# Design review: a nanobody against a polymer-forming cytoskeletal protein

The starting design is a 114-residue nanobody that lies across the strands of its target, a polymer-forming cytoskeletal protein from Planctomycetota. Nothing here is measured: structures and outcomes alike are computed predictions.

Target sequence: MADASEIITIIGPDTTIIGEMKFDKTARIQGSFEGKITAGGELQIGAGATCKADVSANKVQCDGVIEGDVTAREHLELAAKARIQGDIVAAKLVVSEGASFVGHCKIGPDAFKDNGASGSVESKPQAKPAAQASQPAKK

Starting design: QVQLVESGGGLVQAEGSLRLSCLVSGDYFSITYMGWYRQAPGKQREFVARIWSSGYKIYADSVRGRFTISKDNSKKTLYLQMGSLQPEDTAVYYCRLLSRYLYWGQGTQVTVSS

This is the structural model for those sequences.
């Protein structure tokens, strides 16, 4: 819990990028981006930033605007001024008061399951993955 | 208000081509992007291609090199040129538009037979 994430890439507020961005650790966008973002790590969208992009990352912390589809494999957090217009797929979603989202959203551990076996949806093998039986922090 | 009407779907043999069209009625000056999605029977809807207001285009890996998205602003029409079609491309194809709101068309069926 105490590991600090080191931000390796910063796109400053006076910068506009159009294209495709790929990275594995943590990047912060404070300017404008248009296109596609693919990350194995964490994407941070600063207040005032605008991303017209399809985003795929493990974690997304959004204080600004995303216009595009967002896939957050572990965690998506929307701060108070955040706006997302597009579809969201995320394992976890945290929404601060004031944030907004318009679009379809699939949230939870089953959000990434493909129902190519004909149904979308869930098979429930993981009966609550962490049964409260051994809560790590205190049991 | 905005409406999207897809056309151009149909039955085609493998390795064939189709061109889908999506006519946009309404306010095109505030369009942020337009795109195509598809949904095969029993599968989740998946992204196919998108064109941003700047003209930048992105494609799903499964169609890159075979499909081309384009638009004609004077005709208010989005296109998807689909080449080298295979049976796994069989799906209902939907047009999507982001402007002030998110909009979807009703879809057009594409069926690719062996």
């Amino acid at each position: 819990m105490a590991d600090a994430s080191e931000i390796i890439t910063i796109i400053g507020p006076d910068t506009t990028i159009i294209g495709e961005m790929k990275f594995d650790k943590t990047a912060r966008i404070q300017g404008s981006f248009e296109g596609k973002i693919t990350a194995g790590g964490e994407l941070q969208i600063g207040a005032g930033a605008t991303c017209k992009a399809d985003v795929s990352a493990n974690k997304v912390q959004c204080d600004g605007v995303i216009e595009g589809d967002v896939t957050a494999r572990e965690h998506l957090e929307l701060a108070a001024k955040a706006r997302i217009q597009g579809d969201i797929v995320a394992a976890k979603l945290v929404v601060s008061e004031g944030a907004s989202f318009v679009g379809h959203c699939k949230i939870g551990p089953d959000a990434f399951k493909d129902n190519g076996a004909s149904g979308s949806v869930e098979s429930k093998p993981q009966a609550k993955p962490a049964a409260q039986a051994s809560q790590p922090a205190k049991k | 208000q905005v409406q999207l009407v897809e056309s151009g779907g149909g039955l085609v043999q493998a390795e064939g081509s189709l061109r889908l069209s999506c006519l946009v009625s309404g306010d095109y000056f505030s369009i942020t992007y337009m795109g195509w999605y598809r949904q095969a029977p029993g599968k989740q809807r998946e992204f196919v291609a998108r064109i941003w207001s700047s003209g930048y285009k992105i494609y799903a890996d499964s169609v890159r090199g075979r499909f081309t998205i384009s638009k004609d602003n004077s005709k208010k029409t989005l296109y998807l040129q689909m080449g080298s079609l295979q049976p796994e491309d069989t799906a209902v194809y939907y047009c999507r538009l982001l402007s002030r709101y998110l909009y979807w068309g009703q879809g057009t069926q594409v069926t690719v037979s062996s």

Numbering is sequential along each chain and follows no antibody scheme. Edits and residues belong to the binder unless assigned to the target.

Arg50 forms salt bridges with target Asp54 and Asp69, Arg96 pairs with target Asp69 and Asp87, and framework Tyr37 hydrogen-bonds to target Asp69. In CDR2, Trp52 covers a patch around target Lys52, Ala53 and Glu67. Thr32 of CDR1 also meets target Glu67, while CDR3 reaches target Gln85 and Val102.

## Loop contacts around target Gly35, Glu67 and Gln85

The first variant combines T32S, L98Q and R100N. Thr32 rests against target Lys52 and hydrogen-bonds to target Glu67, Leu98 lies on target Glu67 and Gln85, and Arg100 grazes that glutamine. On this prediction, the edits would make binding much weaker than in the starting design, which remains the incumbent, or best so far. No reliable pose emerges, and the loss cannot be assigned to one edit.

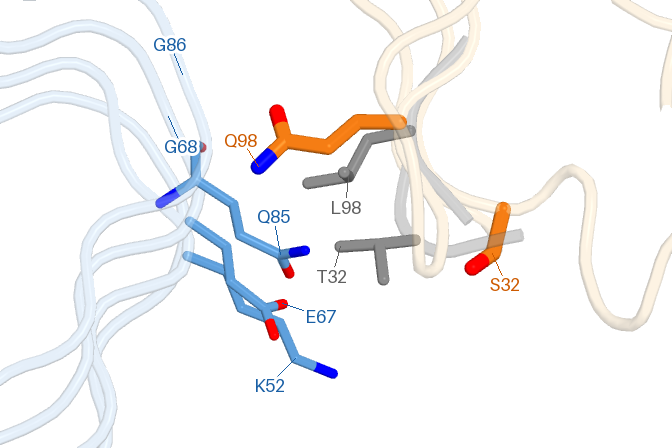
T32S and L98Q beside target Lys52, Glu67 and Gln85, with old side chains gray, new ones orange and target residues blue. Dashes in these pictures mark polar contacts in a single prediction; the description keeps to bonds found in a majority of the models.

Next come T32V, W52G and Y56W. Thr32 and Trp52 share target Lys52 and Glu67, while Tyr56 covers target Ile18, Gly19 and Gly35. Owing to these edits, the modelled complex weakens sharply. Its geometry is uncertain, but valine lacks threonine's hydroxyl and glycine gives up the whole indole ring, either of which could be costly.

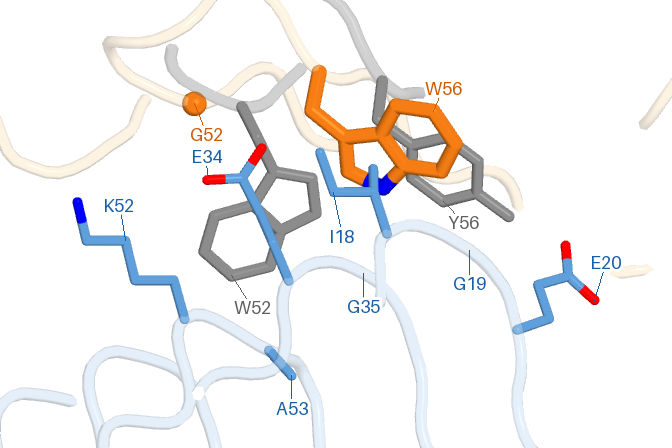
Y56W and W52G near target Ile18, Glu34, Gly35 and Lys52.

R50N, Y56Q and L98S alter the arginine that pairs with target Asp54 and Asp69, the tyrosine on target Ile18 and the leucine on target Gln85. Relative to the incumbent, predicted binding deteriorates greatly. The binder has no dependable placement; lost charge pairing and reduced packing are both plausible causes.

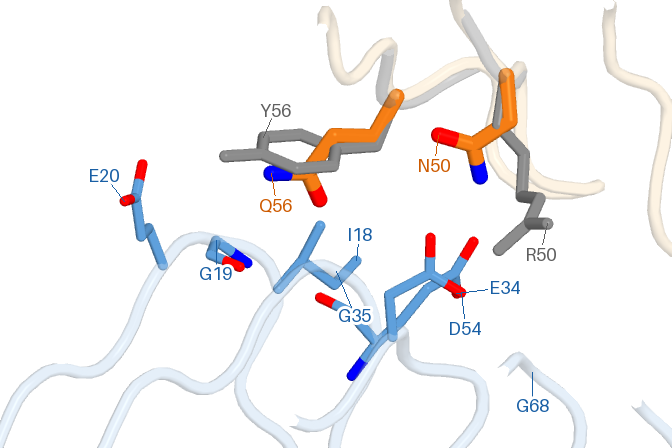
Y56Q and R50N with target Ile18, Glu34 and Asp54.

Y33S changes a CDR1 tyrosine that only brushes target Gly68. On this prediction, the edit would make binding much weaker. The pose is unresolved, and so light a contact does not explain the loss. The ring may instead support neighbouring binder side chains.

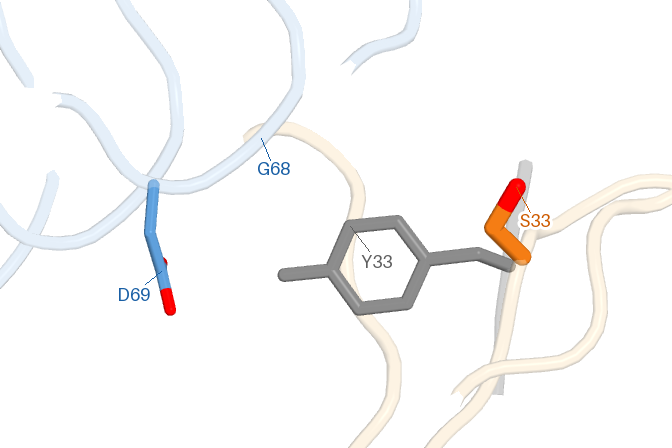
Y33S beside target Gly68 and Asp69.

R100N now appears alone, replacing the arginine at the edge of target Gln85. Owing to this edit, the predicted complex weakens. New contacts cannot be read with confidence, though giving up a positive charge near an acidic surface may contribute.

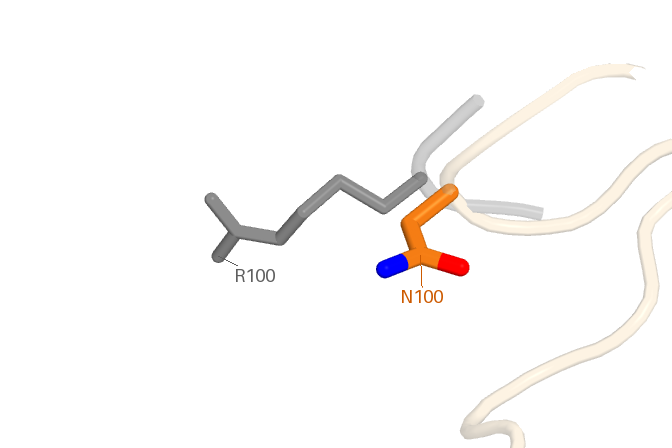
R100N, with no target residue close enough to be drawn.

Y56H, R100Q and L102I change Tyr56 on target Ile18, Arg100 near target Gln85 and Leu102 on target Val102. Against the incumbent, still the starting design, computed binding deteriorates. Without a trustworthy pose, the contacts offer no explanation.

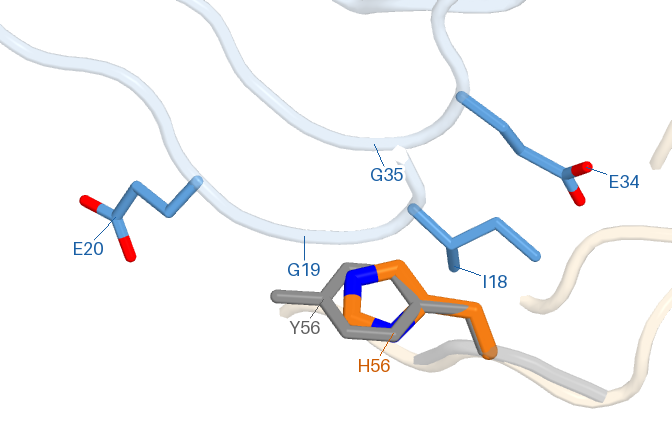
Y56H near target Ile18, Gly19 and Gly35.

Another variant joins Y56N, L98Q and R100N. Tyr56 covers target Ile18, Gly19 and Gly35, Leu98 lies on target Glu67 and Gln85, and Arg100 skims the latter. On this prediction, the edits would make binding much stronger, and all three are carried forward in a new incumbent.

The binder shifts. Asn56 hydrogen-bonds to target Glu34, Gln98 lies against target Gln85 and bonds to the backbone of target Val102, and Asn100 lightly touches both of those residues. Thr32 trades its packing on target Lys52 and its bond to target Glu67 for packing and a bond with target Gln85. Tyr33 gains a bond to that glutamine's backbone, and Trp52 leaves target Glu34. Amides plausibly suit these exposed polar groups, but the gain belongs to the combination, since R100N alone is unfavorable and the other edits are not isolated.

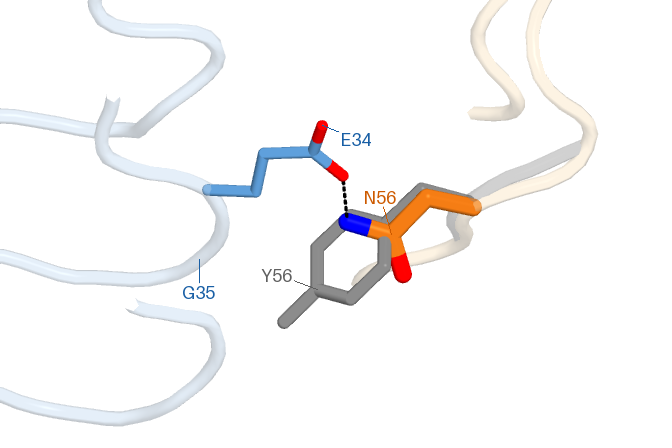
Y56N beside target Glu34 and Gly35.

## The central patch and the CDR3 flank

W52R replaces the tryptophan that now lies over target Lys52, Ala53 and Glu67 and bonds to the glutamate's backbone. Owing to this edit, the modelled complex weakens severely. No clear pose remains. The site probably needs a broad, rigid ring, and arginine may also be repelled by target Lys52 despite the nearby acids.

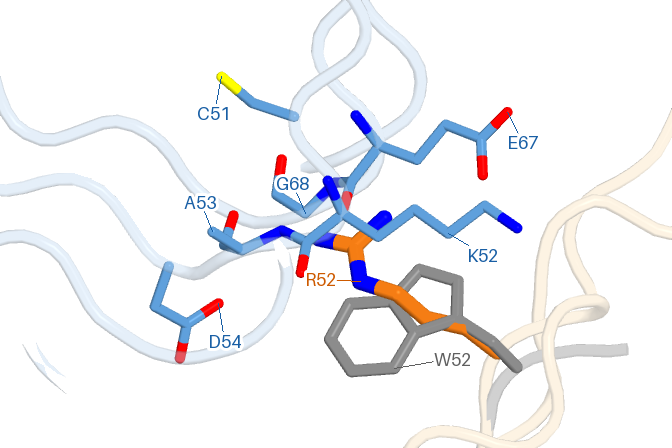
W52R among target Lys52, Ala53, Asp54 and Glu67.

Y101S edits a tyrosine in only glancing contact with target Val102. Relative to the incumbent, expected binding deteriorates greatly. The placement becomes uncertain, and the contacts do not account for the drop; the tyrosine may help hold CDR3 in shape.

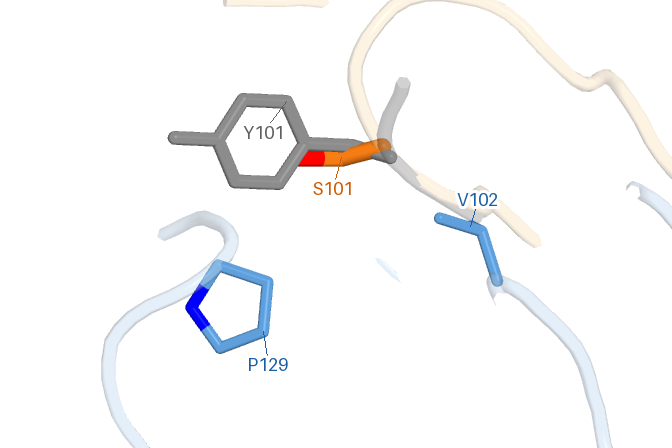
Y101S with target Val102 and Pro129.

T32S removes a methyl group from the threonine that sits against target Glu67 and Gln85 and hydrogen-bonds to the latter. On this prediction, the edit would make binding much weaker. There is no reliable pose, but because serine keeps the hydroxyl, the methyl probably supplies packing or orients the bond. The same edit may have hurt the first variant.

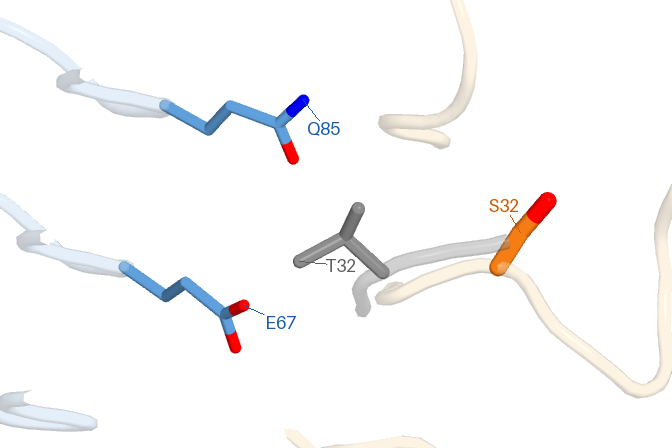
T32S beside target Glu67 and Gln85.

L102W enlarges the leucine now resting on target Gly103. Owing to this edit, the computed complex weakens. Trp102 covers target Val102 and Gly103, the pose moves, and Ile58 gains contact with target Lys36. The added contacts do not explain the decline, although the bulk may displace the binder from a better fit.

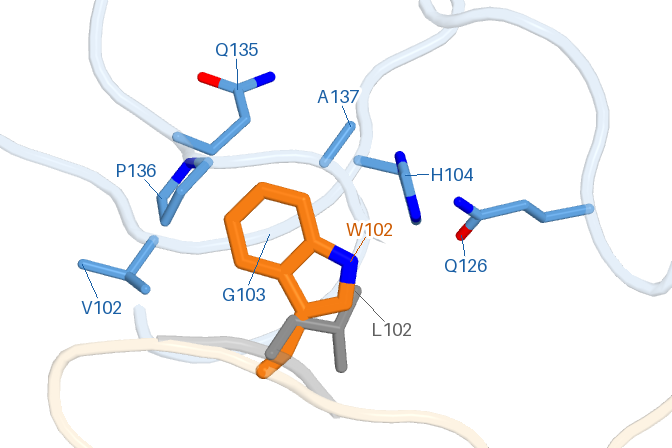
L102W near target Val102, Gly103 and His104.

## The CDR2 edge at target Glu34 and Lys36

N56G, Y59E and Y103W come together. Asn56 bonds to target Glu34, while neither tyrosine has a steady target contact. Relative to the incumbent, predicted binding improves, and this variant takes its place.

In a shifted pose, the backbone of Glu59 hydrogen-bonds to target Lys36 and Ile58 settles against the same lysine. Gly56 and Trp103 make no lasting contact. A negative charge near the lysine may help, but the new bond does not use the glutamate's side chain, and no single edit can be credited.

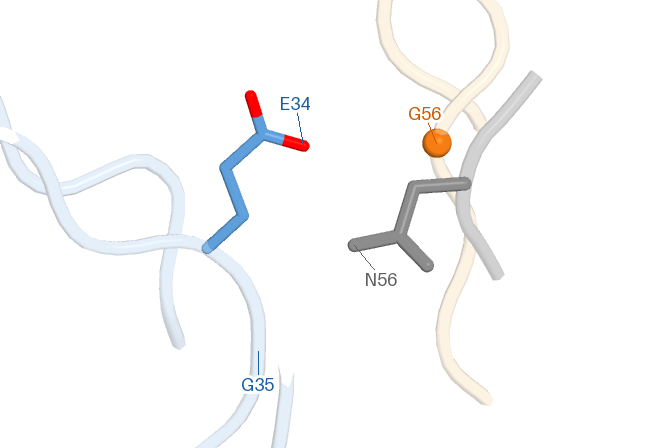
N56G beside target Glu34 and Gly35.

G56N returns asparagine to a position where glycine has no steady partner. On this prediction, the edit would make binding stronger, so it joins Glu59 and Trp103 in the incumbent. The pose adjusts and the hydrogen bond to target Glu34 returns, a likely source of the gain. This suggests that the preceding variant benefits from Y59E, Y103W or both, in spite of its glycine.

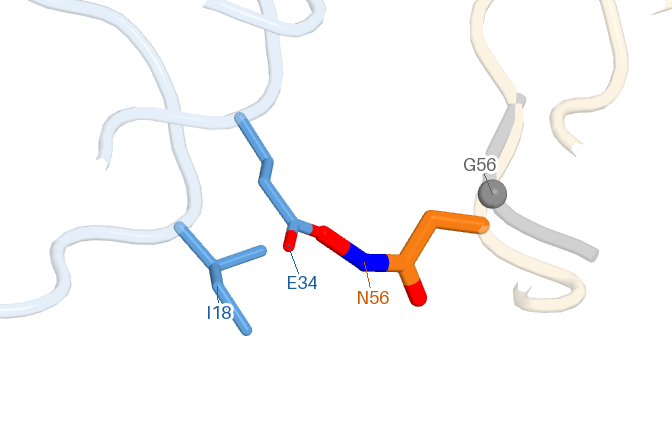
G56N with target Ile18 and Glu34.

## The salt bridges and their neighbours

Y33N, R50E and W52M change Tyr33 on target Glu67 and Gln85, Arg50 paired with target Asp54 and Asp69, and Trp52 over target Lys52 and Ala53. Owing to these edits, the predicted complex weakens drastically. No credible pose results. Placing a glutamate opposite aspartates probably causes repulsion, though losing the aromatic rings could matter as much.

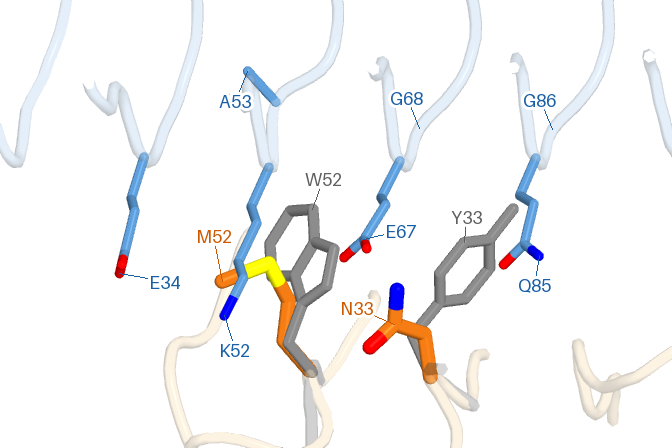
W52M and Y33N near target Lys52, Ala53, Glu67 and Gln85.

T32Y, R96K and N100F replace Thr32 and Asn100, both now hydrogen-bonded to target Gln85, and Arg96, paired with target Asp87. Compared with the incumbent, modelled binding deteriorates steeply. The new contacts are uncertain. The rings may crowd target Gln85, and lysine may not reproduce arginine's pairing geometry.

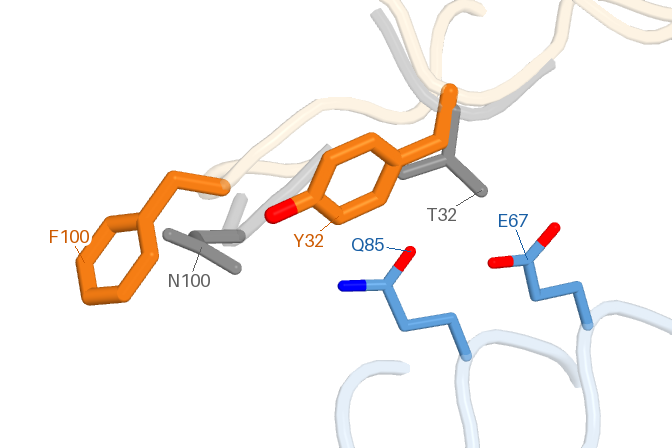
T32Y and N100F beside target Glu67 and Gln85.

W52R, Y101F and L102E alter Trp52 on the central patch, Tyr101 at the fringe of target Val102, and Leu102 on target Gly103 and His104. On this prediction, the edits would make binding much weaker. The binder finds no settled position. W52R is damaging alone in an earlier incumbent and could suffice here, so little can be inferred about the other edits.

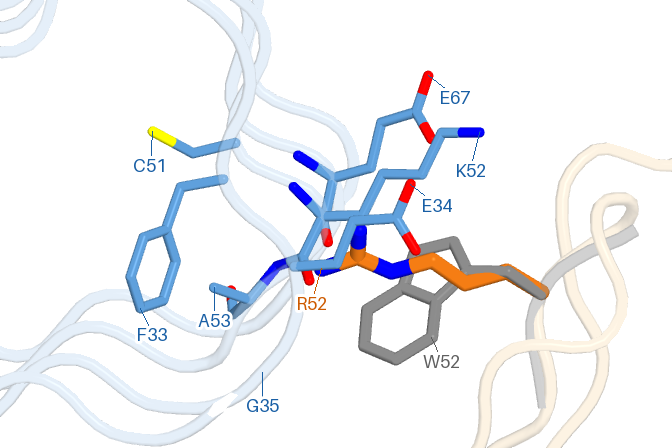
W52R among target Glu34, Lys52, Ala53 and Glu67.

R50S, E59I and S99G change Arg50, paired with target Asp54 and Asp69, along with Glu59 and Ser99, whose backbones bond to target Lys36 and Gln85 respectively. Owing to these edits, the computed complex weakens greatly. No dependable pose remains. Lost salt bridges are a likely cause, and glycine may also loosen CDR3.

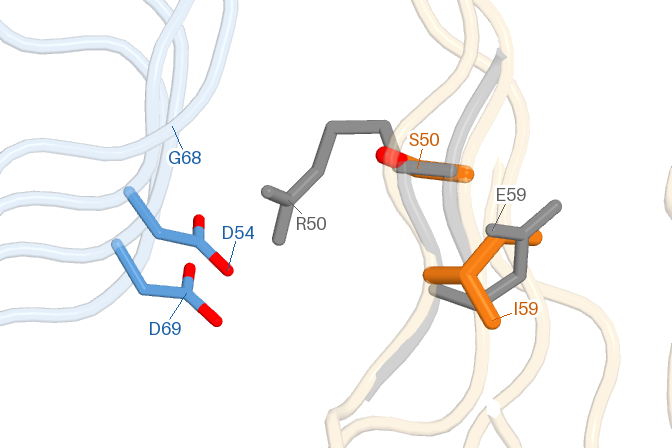
R50S and E59I with target Asp54, Gly68 and Asp69.

## The whole interface

The best design overall is the incumbent established by G56N. It differs from the start by Y56N, Y59E, L98Q, R100N and Y103W, and is predicted to bind far better, with a confidently modelled interface.

Final design: QVQLVESGGGLVQAEGSLRLSCLVSGDYFSITYMGWYRQAPGKQREFVARIWSSGNKIEADSVRGRFTISKDNSKKTLYLQMGSLQPEDTAVYYCRLQSNYLWWGQGTQVTVSS

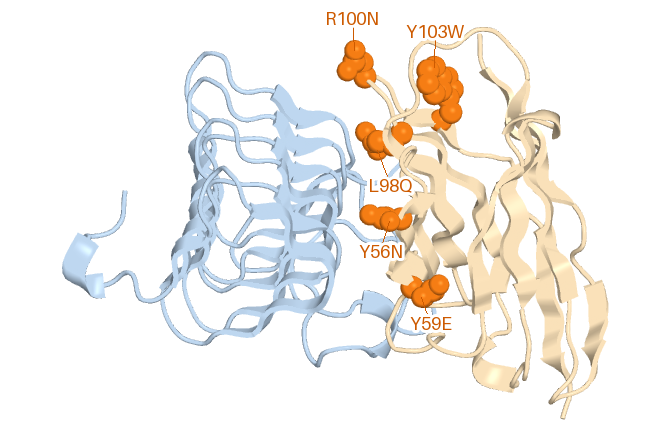
The whole final complex, with the target pale blue, the binder pale orange and side chains that differ from the start as orange spheres.

The predictions favor a binder that matches the target's charges locally. Arg50 faces target Asp54 and Asp69, and Arg96 faces target Asp87, although neither arginine is edited alone. In the framework, Asp61 pairs with target Lys36 and Arg64 with target Glu20, while Tyr37 bonds to target Asp69 and Trp104 to target His104.

At the centre, single edits support tryptophan at 52, a branched hydroxyl side chain at 32 and tyrosine at 33. Around target Gln85, the favored arrangement is polar, with Gln98, Ser99 and Asn100 joining those CDR1 residues. At the edges, the predictions prefer asparagine over glycine at 56 and leucine over tryptophan at 102. Glu59 and Trp103 are supported only as a pair.

They argue against arginine at 52, against trimming Thr32 and, less directly, against removing the charge at 50 or crowding target Gln85 with new rings. They also disfavor shrinking Tyr33 or Tyr101 to serine, even in poses where those tyrosines hardly reach the target.